# Shaping a minibinder against the phosphatase PhoE

The target is the broad specificity phosphatase PhoE from Flavobacterium, possibly a single domain of it. The site is a mostly helical surface bordered by loops and a strand, and an 87-residue minibinder lays two helices across it.

Target sequence: MMKKFCLIAILTIMQQLSAQNKETTVFLIRHAEKADNSSNPELSQAGIERALNWAKYFEKTPIDVFYTTMYRRTQQTCSAIATTKQKDIIFYKPEAMDLKKIISENEGKTIVIVGHSNTIPNYINKLLGEQKYSDIPESDFENLYVIKANNTKITSELIFPLN

Starting binder: DDDRDRTAFLRDAFDLFFQYQQWQIRSIRARIRNVDDGDADEIEDLKEQMRSIKSNFKSMMKRFKKILKRRQKKDDDDDDDDDDDDD

All structures and binding outcomes here are computed rather than measured. Each step makes a substitution in the baseline, the best binder so far, and only improvements are carried forward.

## The contact faces of the two helices

Step 1 introduces N56F on binder helix 2, and predicted affinity falls relative to the baseline. Asn56 rests against target Gln75 and Gln76 and hydrogen-bonds to the latter, whereas the variant cannot be placed reliably. A phenyl ring is probably too bulky for this polar spot, and it cannot replace the hydrogen bond.

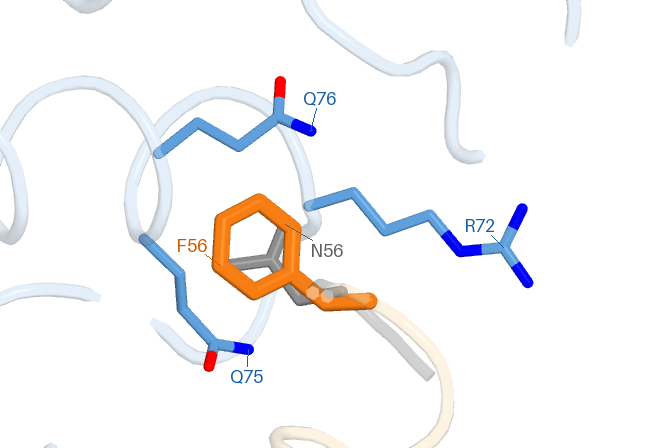
N56F beside target Arg72, Gln75 and Gln76, with the old side chain gray, the new one orange and target residues blue. In every panel, a dashed line is a polar contact in that particular model; the discussion ignores those that don't recur across predictions.

In step 2, R63E is predicted to be detrimental to binding. Arg63, on binder helix 2, forms a salt bridge with target Glu42 and leans on target Ile48. Glutamate yields no dependable complex, plausibly because it turns attraction to Glu42 into repulsion.

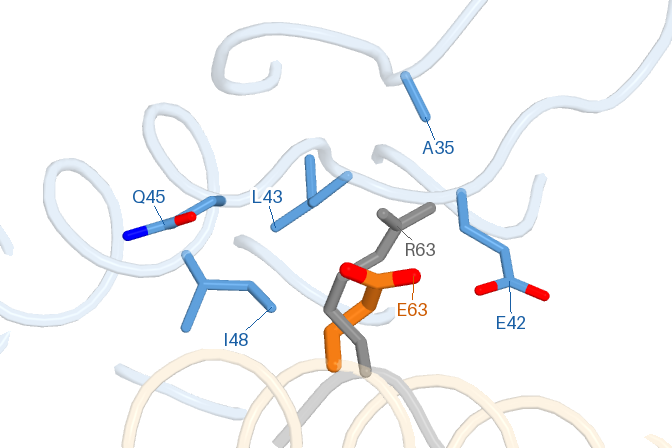
R63E with target Glu42, Leu43, Gln45 and Ile48.

The binder bearing Y20M, in step 3, is expected to engage the target about as tightly as the baseline. From helix 1, Tyr20 contacts target Ser79, Ala82, Thr83 and Ile89 and hydrogen-bonds to the Lys87 backbone. Methionine retains the Ser79, Ala82 and Ile89 contacts, suggesting that flexible nonpolar packing can stand in for the ring and its hydroxyl. Tyrosine stays.

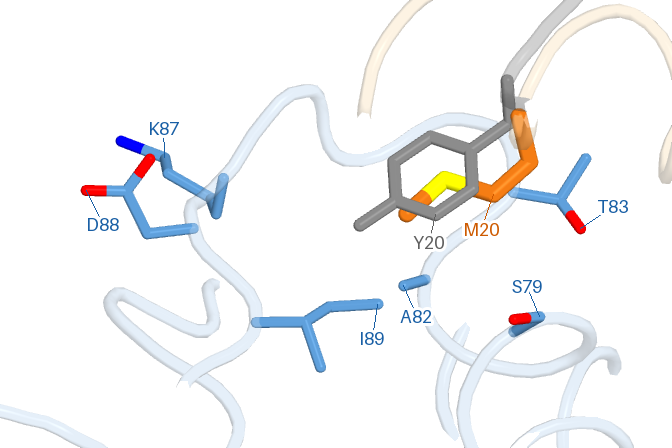
Y20M with target Ser79, Ala82, Thr83, Lys87 and Ile89.

Step 4 tests F17Y, by the model's reckoning about as good a binder as the baseline. Phe17, on helix 1, touches target Leu52, Ser79, Ala80 and Thr83; tyrosine keeps only Thr83. Binder Ser55 loses its hydrogen bond to target Arg72, while binder Phe9 trades target Leu52 for Lys56, Glu59 and Thr84. These new contacts may offset the losses, but the substitution is not kept.

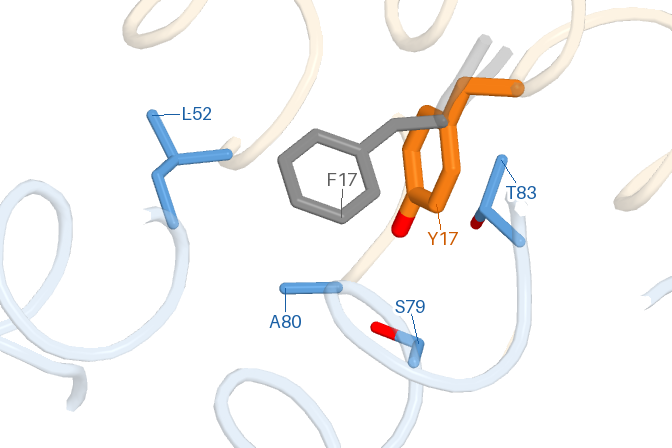
F17Y with target Leu52, Ser79, Ala80 and Thr83.

Predicted binding after N56G, step 5, is weaker. Glycine removes the side chain that meets target Gln75 and Gln76, and the binder's placement becomes uncertain. Lost polar contact and glycine's low helix propensity could both contribute.

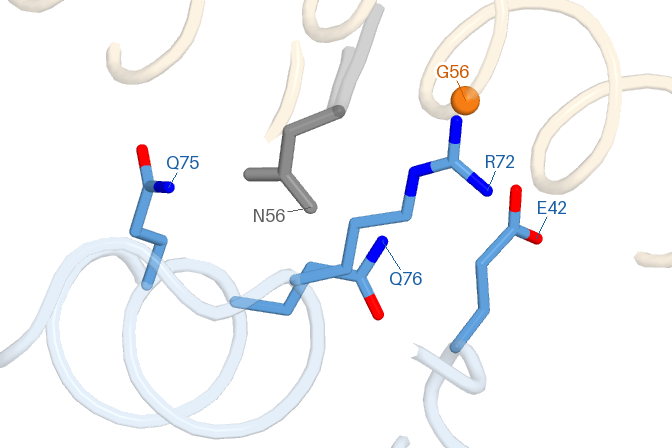
N56G with target Glu42, Arg72, Gln75 and Gln76.

Step 6 makes N56T, and computed affinity rises. Threonine keeps both target glutamines as neighbors, adds packing against target Arg72 and hydrogen-bonds to Gln75, with a backbone hydrogen bond to Gln76. On helix 1, binder Gln24 gains a hydrogen bond to the target's Ile89 backbone as binder Tyr20 loses its bond to target Lys87. Taken with phenylalanine and glycine, this suggests that position 56 suits a compact polar side chain. N56T enters the baseline.

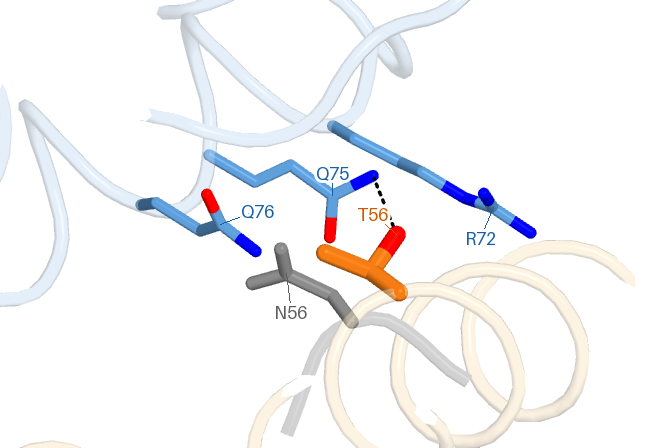
N56T with target Arg72, Gln75 and Gln76.

## Helix 1 beside the target's strand

In step 7, Y20T is modelled as roughly neutral for binding. Tyrosine's packing against target Ser79, Thr83 and Ile89 shrinks to Ser79 alone, but threonine hydrogen-bonds to that residue's backbone and to Thr83. Binder Gln24 and Met60 lose their contacts with target Ile89 and Gln76, respectively. The new polar bonds appear only to balance these losses, so tyrosine remains.

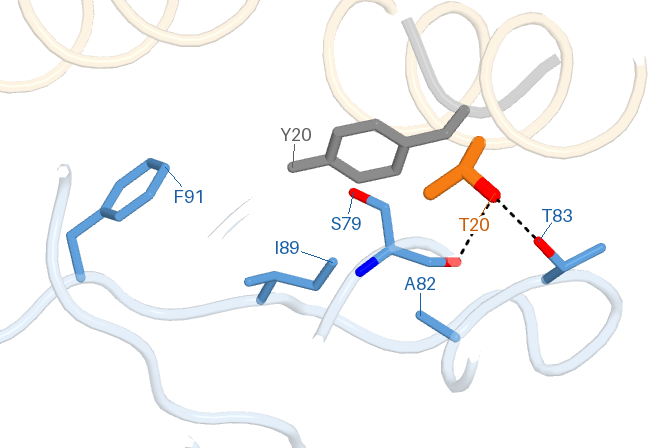
Y20T with target Ser79, Thr83 and Ile89.

With Q24M, step 8, the binder is predicted to hold the target about as tightly as the baseline does. Glutamine's hydrogen bond to the target's Ile89 backbone gives way to packing against Asp88 and Ile89. The exchange seems even, and Gln24 stays.

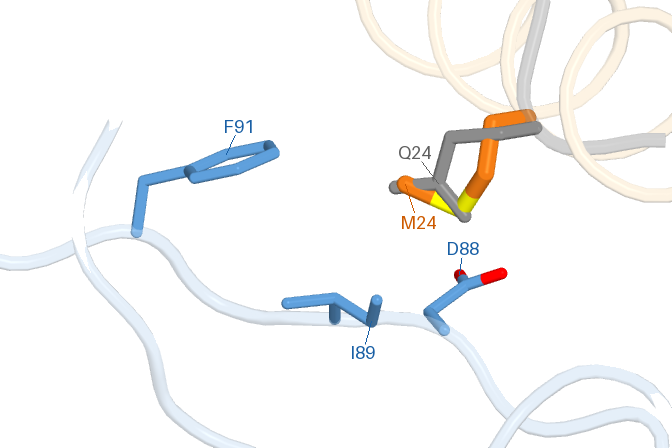
Q24M with target Asp88, Ile89 and Phe91.

## The middle of helix 2

By the model's reckoning, the S55K variant of step 9 binds about as well as the baseline. Ser55 hydrogen-bonds to target Arg72, while lysine, which shares arginine's charge, finds no lasting partner. That bond seems dispensable, though serine is retained.

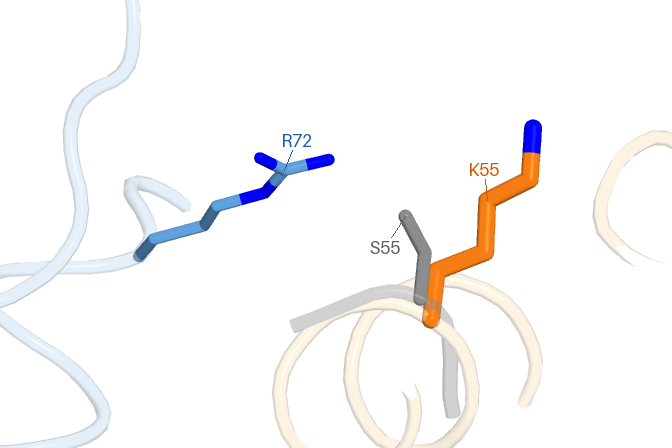
S55K with target Arg72.

Computed binding after F57H, step 10, is about the same. Phe57 lies against target Gln76; histidine instead hydrogen-bonds to target Ser79. Binder Phe17 gains contact with target Ser79, and binder Tyr20 with target Gln86 and Lys87, but binder Gln24 and Ser55 lose their hydrogen bonds. The changes may cancel, and the baseline stands.

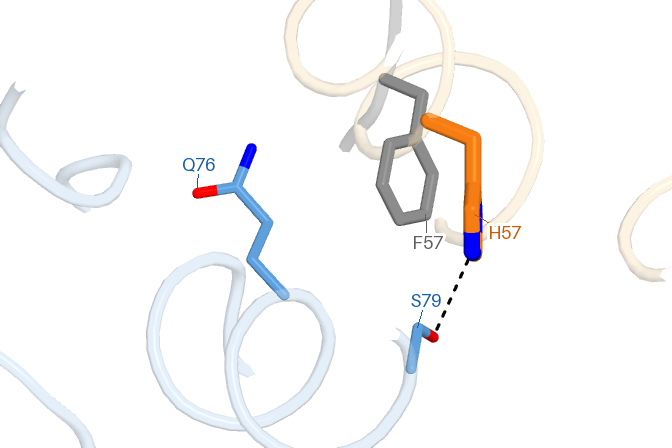
F57H with target Gln76 and Ser79.

Step 11 introduces S59I, and predicted affinity increases. Serine only grazes target Glu42, whereas isoleucine settles against this loop residue. Even glutamate has nonpolar carbons, which the larger side chain probably covers. The baseline becomes N56T+S59I.

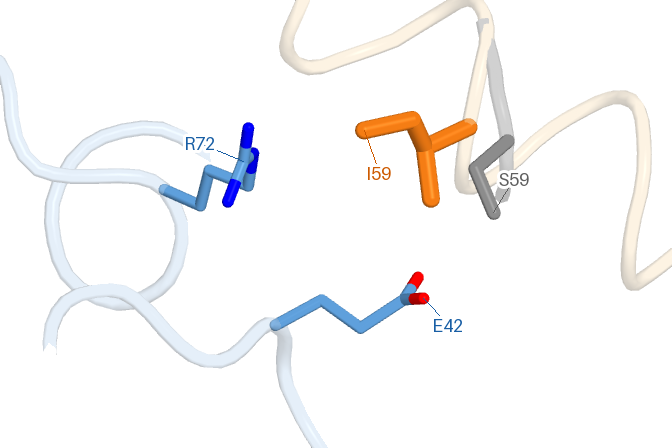
S59I with target Glu42 and Arg72.

## The central patch and its surroundings

In step 12, F17Y on this baseline is predicted to be severely detrimental. Phe17 now contacts target Ser79 and Ala80, and tyrosine leaves no convincing bound arrangement. The same substitution is tolerated in step 4, so the interface with N56T+S59I may be less able to rearrange around an added hydroxyl. Tolerance in one background need not transfer to another.

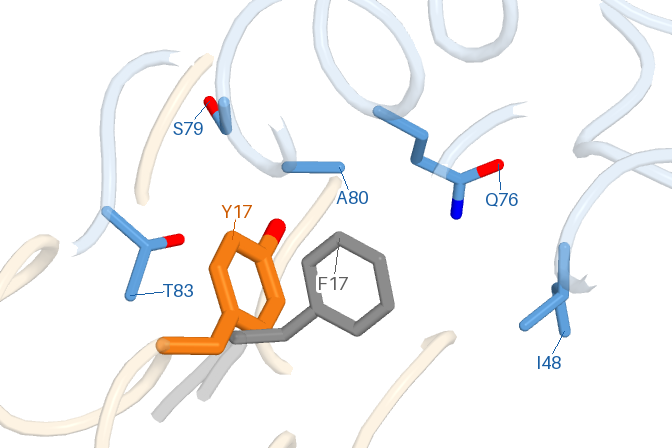
F17Y with target Gln76, Ser79, Ala80 and Thr83.

The binder bearing M50L, in step 13, is expected to engage the target less tightly than the baseline. Neither methionine nor leucine at this helix 2 position touches the target consistently, so the contacts do not explain the loss.

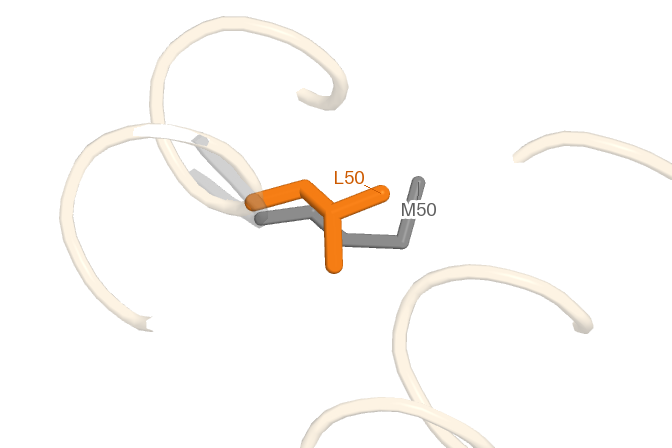
M50L, with no target residue close enough to be drawn.

Step 14 tests S27E, which the model rates a far weaker binder than the baseline. Ser27, on helix 1, hydrogen-bonds to target Asp88; with glutamate, the complex has no trustworthy geometry. A longer, negative side chain facing that aspartate is the likely cause.

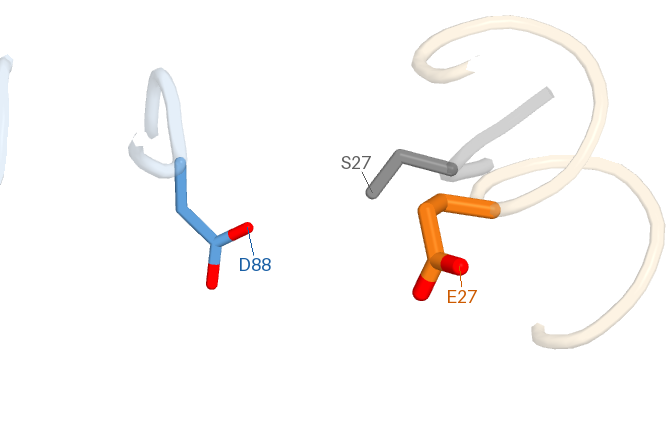
S27E with target Asp88.

Predicted binding after L16K, step 15, is much weaker. Leu16, on helix 1, covers target Ala80 and Thr83, but lysine only brushes Thr83, Thr84 and Gln86, and the binder shifts. Binder Arg6 and Phe9 find new partners, while binder Phe9, Phe17 and Tyr20 leave target Leu52, Ala80 and Ser79, respectively. The cost of burying a charge probably displaces the helix.

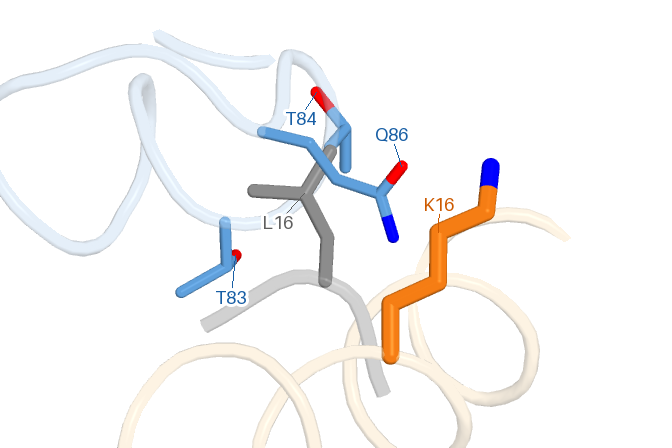
L16K with target Thr83, Thr84 and Gln86, the old binder laid onto the new pose.

Step 16 makes Y20W, and computed affinity rises above the baseline. Tryptophan preserves tyrosine's contacts with target Ser79, Thr83 and Ile89 and also reaches Phe91. Binder Arg6 and Leu16 gain backbone hydrogen bonds to target Gln45 and Thr83, respectively, although binder Phe17 and Thr56 give up some contacts. Since methionine and threonine match tyrosine, a ring seems optional here, and the gain may come from tryptophan's greater reach along the strand. Y20W is kept.

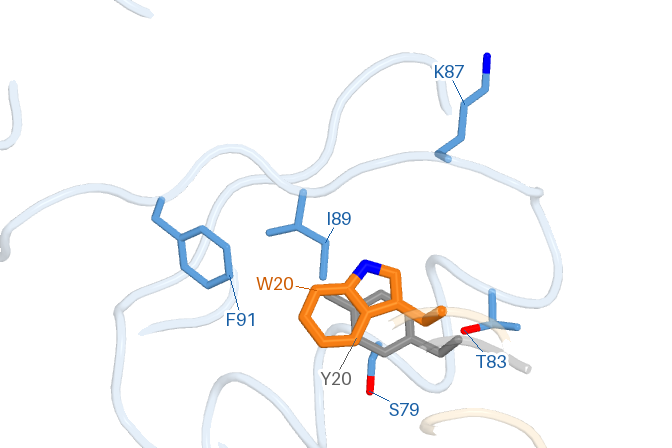
Y20W with target Ser79, Thr83, Ile89 and Phe91.

In step 17, Q24R is predicted to be strongly detrimental. Gln24 touches target Asp88 and hydrogen-bonds to the Ile89 backbone, but the arginine variant cannot be positioned with confidence, despite the prospect of a salt bridge. Because methionine is tolerated, losing the hydrogen bond is unlikely to be the whole reason; arginine's length or charge may fit poorly.

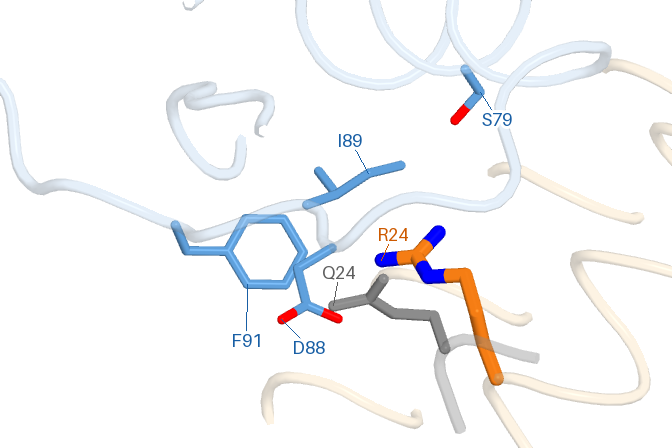
Q24R with target Ser79, Asp88, Ile89 and Phe91.

## The whole interface

The best design carries Y20W+N56T+S59I. It is predicted to bind far better than the starting binder, through a confidently modelled interface.

Final binder: DDDRDRTAFLRDAFDLFFQWQQWQIRSIRARIRNVDDGDADEIEDLKEQMRSIKSTFKIMMKRFKKILKRRQKKDDDDDDDDDDDDD

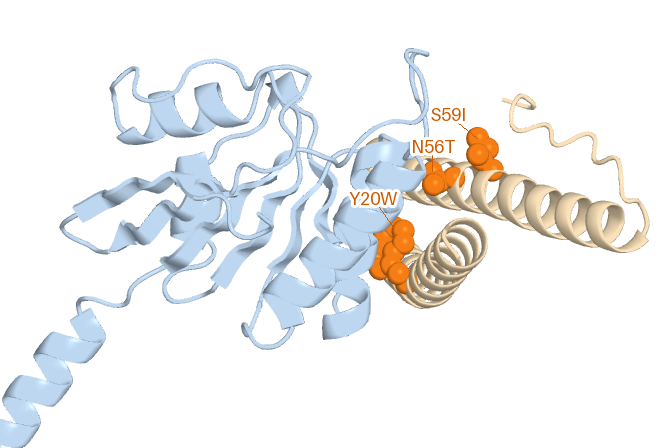
The final complex, with the target pale blue, the binder pale orange and the side chains that differ from the start as orange spheres.

On binder helix 1, the predictions favor a nonpolar face over target Ser79, Ala80 and Thr83: leucine at 16, phenylalanine at 17, and tryptophan at 20 extending to target Ile89 and Phe91. Beside target Asp88, they favor uncharged residues, with glutamine or methionine at 24 and serine at 27.

On binder helix 2, they favor a compact, polar threonine at 56 against target Arg72, Gln75 and Gln76. Target Glu42 is best met by isoleucine at 59 for packing and arginine at 63 for a salt bridge. Binder positions 55 and 57 accept the alternatives tried.

The predictions argue against acidic residues at binder positions 27 and 63, lysine at 16, arginine at 24, and either a bulky ring or glycine at 56. With Thr56 and Ile59 in place, they also disfavor tyrosine at 17 and leucine at 50.